Student: We are looking at a minibinder against the ribosomal-processing cysteine protease Prp from Lactobacillaceae.

Target sequence: MIQANFYRDEQGYISHFRITGHADSGVYGHDIVCAAVSATAIGTVNSLQTLAGLKPKIAADQQNGGLLDVNINLDTNNDKRLISQVLLENLYGTLKSIETNYGDYISLNNDSQQEKIRG

Starting binder: SFEEQVEAAIENLKNTKKYAPDSMKKVVDTAIEIFEEIKGQYPDEEEFLEEIKEEFENIEKLKKKFPGYSDLQIRLLSSLLASAIIIILINLQ

Co-folded model of the target and the binder:
């Protein structure tokens, strides 16, 4: 099962996402979702660098079902920050749309950082 | 259905627009308008996808269709179109 987790700062900007279980496994249905998730996520990471001009911290591993962990430093000028959020919210919305019809293959979470405001 | 999946892609683009800087909002609107227009003309998946691929997935063709757009605007448009196509394809299998 693919797990996609999005983490937001206190202002609601996406600053971190982690996707696991997206490596090809040979299971029909799962492999189609893996391909879509991988293409979208990798494309987003590339665009964060080329369009937003950011240098995200990327950890990627194909073992154990796959891992893509991306941290974005939002301490940057406002234009770069806003472009990054277009790209990241587009990624979130794309995965949300996939989850709507493939909820047996992907689980999406989008609220971790807001729960830490008090601490 | 195909039409429902095109609408889902359009809805994602509309939600994404909320985060765009003013200079990029028209780029998101262009992506929305492309899918709205082609949805109305091509009621089945194969013809829709052929039109999108023929006209819009190639950066050089996008530059020709939107010569007033900067290189950054063209690349953003290409990224948004690619994501919308993924939504449509995965949900139709």
């Amino acid at each position: 099962m693919i797990q996609a987790n999005f983490y937001r700062d206190e202002q609601g900007y996406i600053s971190h996402f982690r996707i696991t279980g997206h490596a090809d496994s040979g299971v029909y249905g799962h492999d189609i979702v893996c391909a879509a998730v991988s293409a979208t996520a990798i494309g987003t990471v590339n665009s964060l660098q080329t369009l937003a001009g950011l240098k995200p911290k990327i950890a990627a591993d194909q073992q154990n079902g796959g891992l893509l962990d991306v941290n974005i430093n939002l301490d940057t000028n406002n234009d770069k920050r806003l472009i990054s959020q277009v790209l990241l919210e587009n990624l979130y919305g794309t995965l949300k749309s996939i989850e709507t019809n493939y909820g047996d293959y992907i689980s999406l979470n989008n609220d971790s950082q807001q729960e830490k405001i008090r601490g | 259905s195909f039409e429902e999946q095109v609408e889902a892609a359009i809805e994602n683009l509309k939600n994404t627009k909320k985060y765009a800087p003013d200079s990029m909002k028209k780029v998101v609107d262009t992506a929305i308008e492309i899918f709205e227009e082609i949805k109305g003309q091509y009621p089945d998946e194969e013809e829709f996808l052929e039109e999108i691929k023929e006209e819009f997935e190639n950066i050089e063709k996008l530059k020709k269709k939107f010569p007033g757009y900067s290189d950054l605007q063209i690349r953003l448009l290409s990224s948004l179109l690619a994501s919308a196509i993924i939504i449509i394809l995965i949900n139709l299998q």

What is the site like?

Tutor: It is mostly helical. Binder helix 5 runs from the target's Leu51 to a hydrophobic patch around its Ala36, Ile98 and Tyr102, while binder helix 1 lies along the target's Gln85 to Asn101. Every structure and outcome we discuss is computed by a prediction model, with nothing measured.

Student: The first trial is S83A+I87L+I90A, all in helix 5. Ser83 hydrogen-bonds to target Asn90, Ile87 rests on target Thr94 and Ser97, and Ile90 sits against the target's Ile32, Val33, Ala36, Ile98 and Tyr102. What happens?

Tutor: The combination is expected to hurt, and no reliable binding position emerges. Alanines remove a hydroxyl and much hydrophobic surface, but we cannot blame any single mutation.

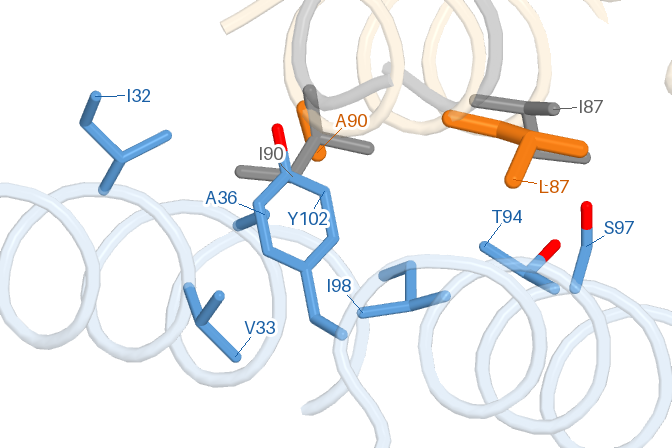
Binder I90A and I87L near target Ala36, Thr94 and Ile98, with old side chains gray, new ones orange and target residues blue. Here and below, any dashes link polar atoms that lie close in one sampled model; only those that persist from model to model count as bonds in the text.

Student: What about I90E alone, at that same patch?

Tutor: It is predicted to be damaging, and the binder's placement becomes uncertain. Burying a carboxylate among nonpolar side chains is probably too costly.

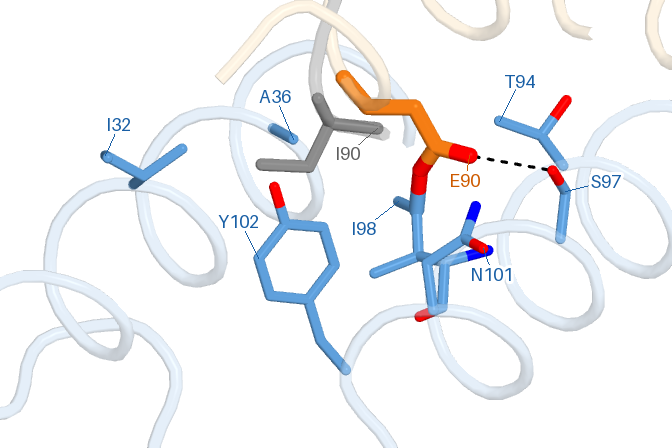
Binder I90E near target Ile32, Ala36, Ile98 and Tyr102.

Student: Next is A20G+L72V+L76P. Loop residue Ala20 grazes target Val86. In helix 5, Leu72 leans on target Leu51, and Leu76 brushes the target's Leu51, Val86 and Leu87.

Tutor: The modelled interface deteriorates, leaving no clear arrangement. Proline disrupts helices, so it is a suspect, though it is not tested alone.

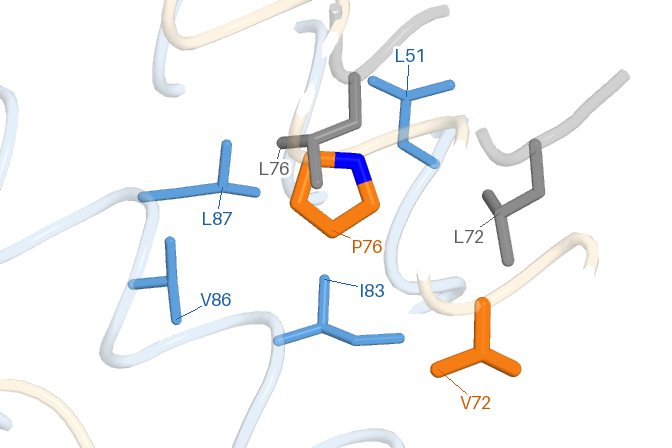
Binder L76P and L72V near target Leu51, Val86 and Leu87.

Student: Arg75, in helix 5, also lies against target Leu51. How does R75S fare?

Tutor: It is predicted to be deleterious, with no dependable docking. Arginine's long carbon stem can cover a leucine, and serine likely falls short.

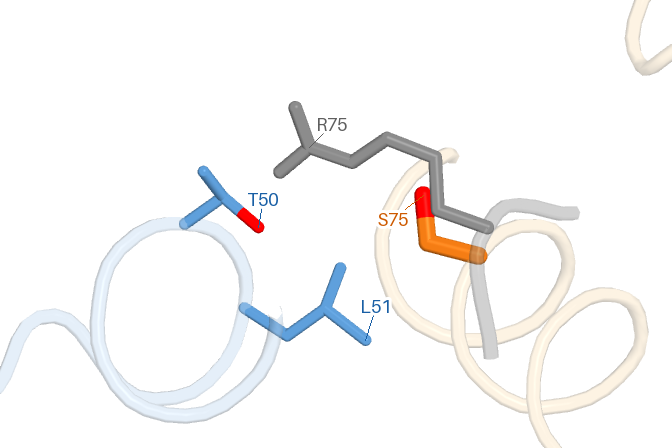
Binder R75S near target Thr50 and Leu51.

Student: And R75N, at the same Leu51 contact?

Tutor: That too is expected to hurt, leaving the complex uncertain. Both replacements are short and uncharged, so length, charge or both may matter. The starting binder remains the best design so far.

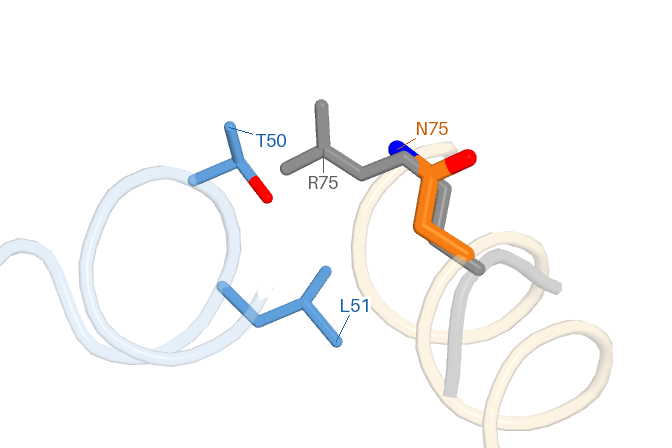
Binder R75N near target Thr50 and Leu51.

Student: L72K changes the leucine resting on target Leu51. What is the result?

Tutor: The modelled interface improves greatly, making this the best design so far. Lys72 still touches Leu51, so the contacts do not explain the gain. Perhaps its stem keeps the packing while its charged tip suits the surrounding water.

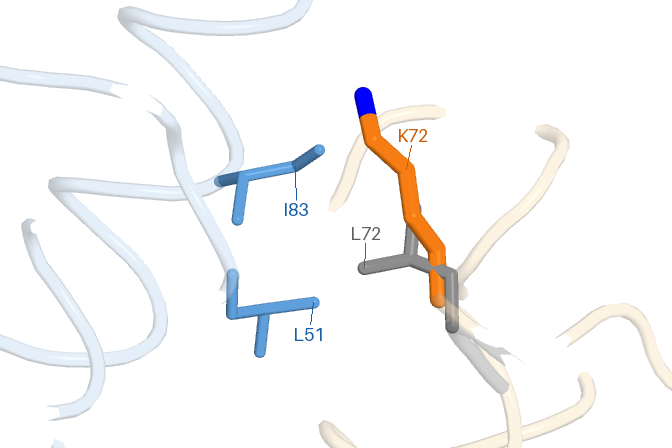
Binder L72K near target Leu51 and Ile83.

Student: On that background comes L76T+S83I. Leu76 now contacts target Leu51 and Val86, and Ser83 bonds to target Asn90.

Tutor: The pair is predicted to be highly damaging, with no trustworthy placement. Isoleucine cannot make serine's hydrogen bond, and threonine offers less nonpolar surface than leucine. Either could contribute.

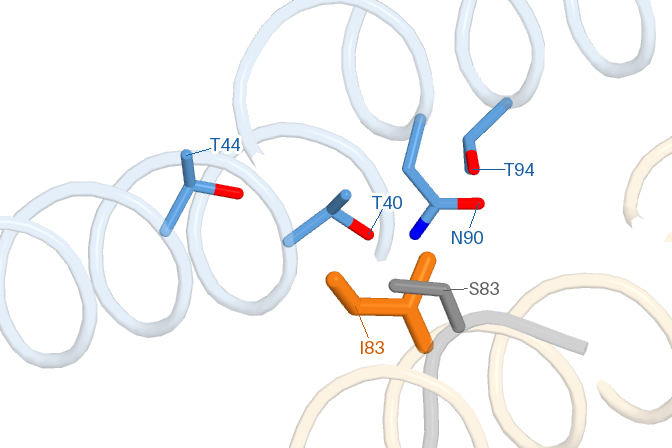
Binder S83I near target Thr40, Thr44, Asn90 and Thr94.

Student: What about Y19N+K72L? Tyr19, in helix 1, covers the target's Gln85, Val86 and Glu89, and Lys72 meets target Leu51.

Tutor: This is expected to hurt badly, and the docking becomes unclear. Restoring Leu72 undoes a large gain, so we cannot tell what losing the aromatic ring adds.

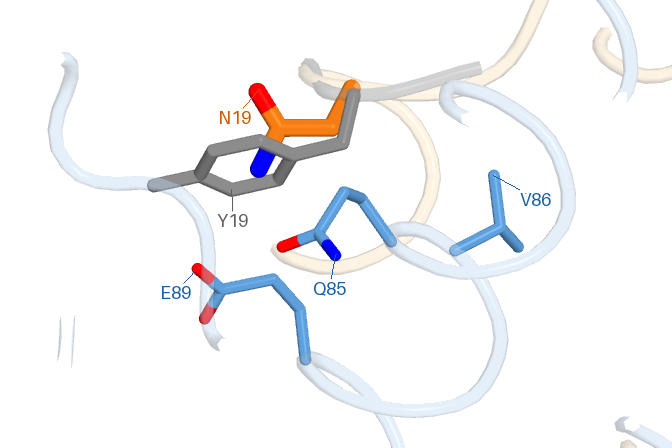
Binder Y19N near target Gln85, Val86 and Glu89.

Student: Then N12Q+S83L+I87H. Asn12, in helix 1, touches target Gly93 and, like Ser83, bonds to target Asn90. Ile87 lies on target Thr94 and Ser97.

Tutor: The modelled interface deteriorates sharply, with no settled position. Larger side chains may crowd the target's helix, and Leu83 lacks the hydroxyl.

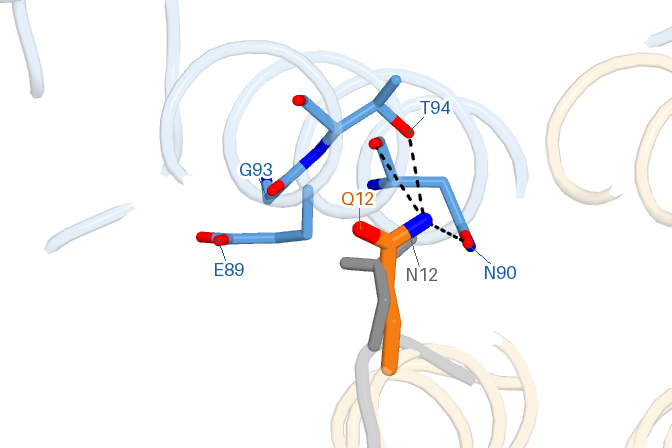
Binder N12Q near target Glu89, Asn90, Gly93 and Thr94.

Student: How does N12Q do alone, facing target Asn90 and Gly93?

Tutor: It is predicted to be deleterious, though less so. Gln12 keeps those contacts and adds a hydrogen bond to Asn90's backbone, so the contacts do not account for the decline. An extra hydrogen bond is no guarantee of improvement.

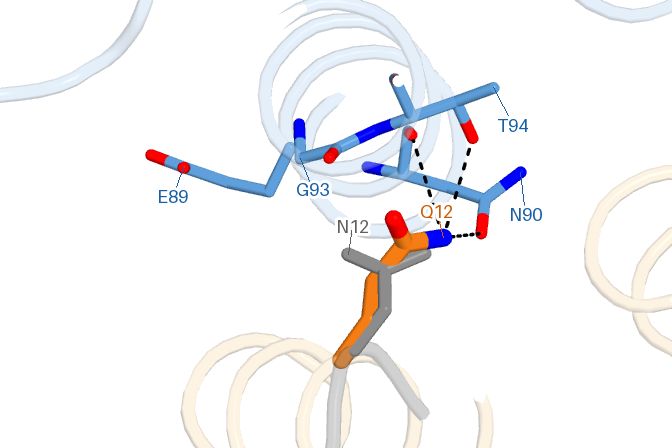
Binder N12Q alone, near target Asn90 and Gly93.

Student: Thr16, further along helix 1, touches target Val86 and Asn90. What does T16I do?

Tutor: It is predicted to be advantageous and joins Lys72 in the best design so far. Ile16 lies against target Glu89 and Asn90. Polar residues have carbon stems too, and isoleucine may cover them better than threonine does.

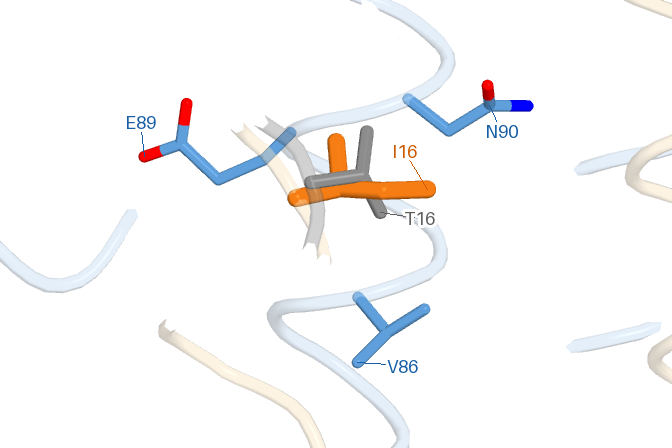
Binder T16I near target Val86, Glu89 and Asn90.

Student: Next is Y19E+K72E+Q93I. Tyr19 covers target Gln85, Val86 and Glu89, and Lys72 touches target Leu51. Terminal Gln93 bonds to target Tyr28 and contacts target Ile32.

Tutor: Together they are predicted to be severely damaging, with no convincing complex. Glu19 might repel the target's Glu89, but the charge reversal at 72 and the lost amide at 93 are also candidates.

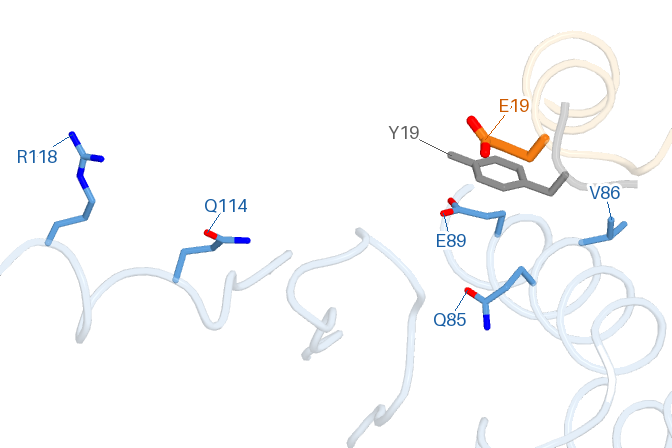
Binder Y19E near target Gln85, Val86 and Glu89.

Student: And N12F+I16N+L76Y? Asn12 meets target Asn90 and Gly93, Ile16 target Glu89 and Asn90, and Leu76 target Leu51.

Tutor: These are expected to hurt considerably, and the binder has no reliable placement. The rings may be too bulky, while Asn16 gives up a favorable isoleucine.

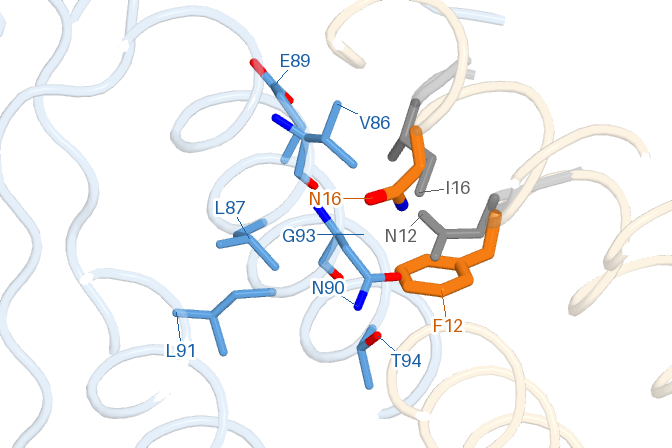
Binder N12F and I16N, overlaid on the earlier design's pose, near target Glu89, Asn90 and Gly93.

Student: N12L+I86N changes Asn12 again, along with Ile86, which sits in helix 5 against target Ala36.

Tutor: The pair is predicted to be strongly deleterious, leaving the docking unresolved. An amide probably suits alanine's methyl group poorly, though Leu12 may share the blame.

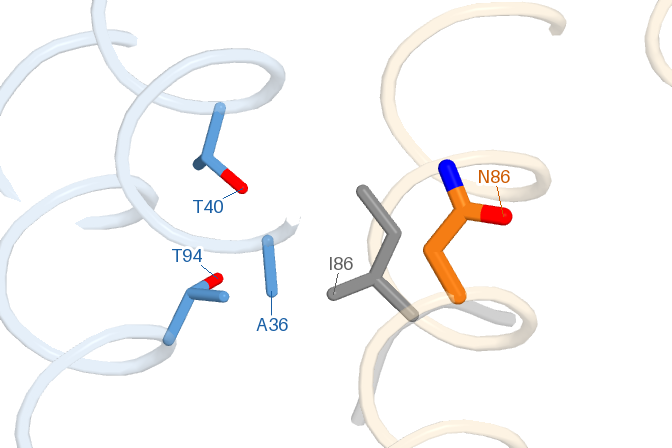
Binder I86N, overlaid on the earlier design's pose, near target Ala36, Thr40 and Thr94.

Student: What about N12V+S79F+S83T? Asn12 and Ser83 both bond to target Asn90, and Ser79, in helix 5, only skims target Ser47.

Tutor: The modelled interface improves, and all three enter the best design so far. Phe79 settles against the target's Gly43, Thr44 and Leu87, plausibly filling room that glycine leaves. Thr83 keeps its hydrogen bond. Val12 gives up the bond to Asn90 but still touches target Gly93, and binder Gln93 loses contact with target Ile32. The ring is an appealing explanation, but the credit belongs to the set.

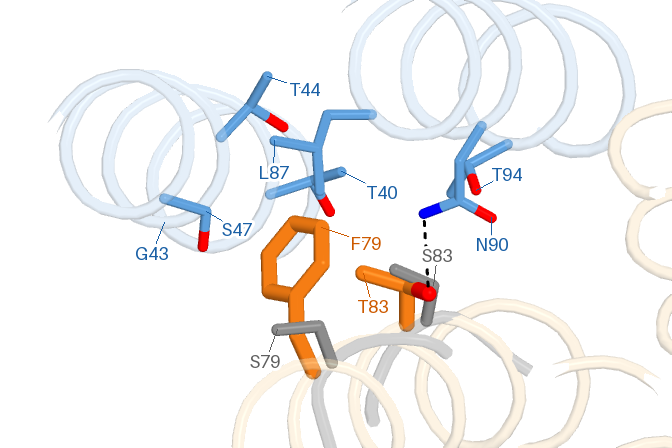
Binder S79F and S83T near target Gly43, Thr44, Leu87 and Asn90.

Student: Now A20L+R75Y+N91G. Ala20 grazes target Val86, Arg75 lies on target Thr50 and Leu51, and Asn91, in helix 5, hydrogen-bonds to and rests on target Asn101.

Tutor: This is predicted to be very damaging, with no clear binding position. Glycine removes the amide and may loosen the helix, and other replacements of Arg75 also fare poorly. The causes cannot be separated.

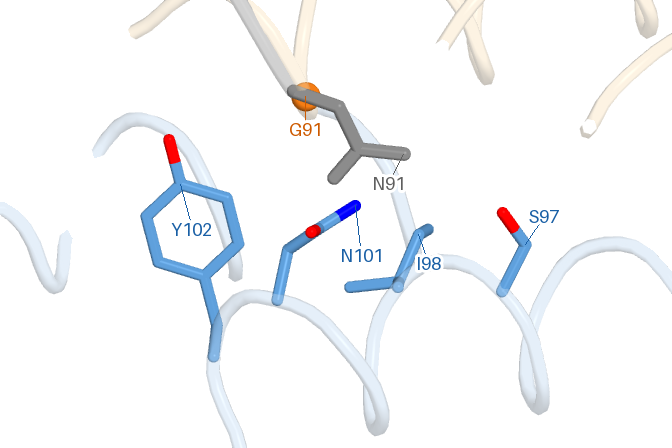
Binder N91G near target Ser97, Asn101 and Tyr102.

Student: And F48D+I87L? Phe48, in helix 3, has no consistent target contact, while Ile87 rests on target Thr94 and Ser97.

Tutor: The pair is predicted to be beneficial and is carried forward. Leu87 touches the same residues, Asp48 makes no lasting contact, and binder Asn91 stops packing against target Asn101 while keeping its hydrogen bond. The contacts leave the gain unexplained. I87L also appears in the unfavorable first trial, so a poor combination need not condemn each member.

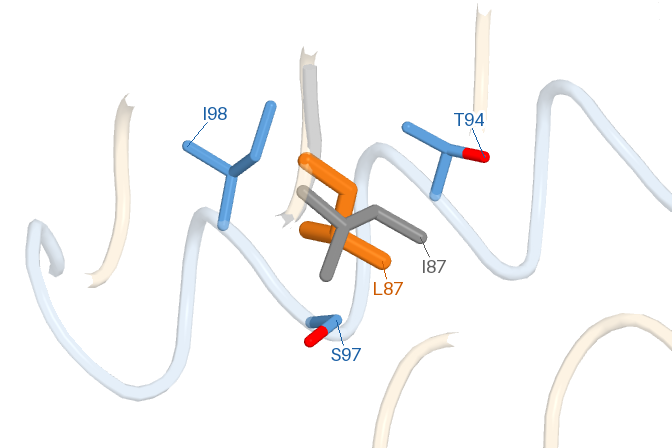
Binder I87L near target Thr94, Ser97 and Ile98.

Student: Which design is best overall?

Tutor: That one, carrying N12V+T16I+F48D+L72K+S79F+S83T+I87L. Its modelled interface is confident and greatly improved over the start.

Final binder: SFEEQVEAAIEVLKNIKKYAPDSMKKVVDTAIEIFEEIKGQYPDEEEDLEEIKEEFENIEKLKKKFPGYSDKQIRLLSFLLATAIILILINLQ

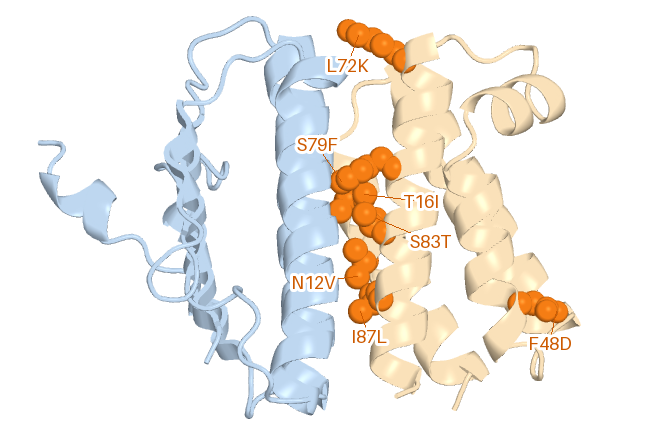
The final complex, with the target pale blue, the binder pale orange and side chains that differ from the start as orange spheres.

Student: So what does this target want from a binder?

Tutor: The predictions favor a largely hydrophobic helix 5. Binder Ile90 occupies the patch around target Ile98 and Tyr102, Ile86 covers target Ala36, Leu87 meets target Thr94 and Ser97, and Phe79 lies over target Gly43. Polar partners complete it: a small hydroxyl at binder position 83 for target Asn90, and Asn91 for target Ser97 and Asn101. Around target Leu51, they favor long, positively charged Lys72 and Arg75 alongside Leu76. On helix 1, they favor Ile16 and retain Val12 and Tyr19 along the target's Gln85 to Gly93.

Single mutations argue against glutamate at binder position 90, short polar residues at 75 and glutamine at 12. With less certainty, since the evidence comes from combinations, the predictions also disfavor proline or glycine in helix 5, large nonpolar residues at 83, a polar residue at 86 and losing the ring at 19.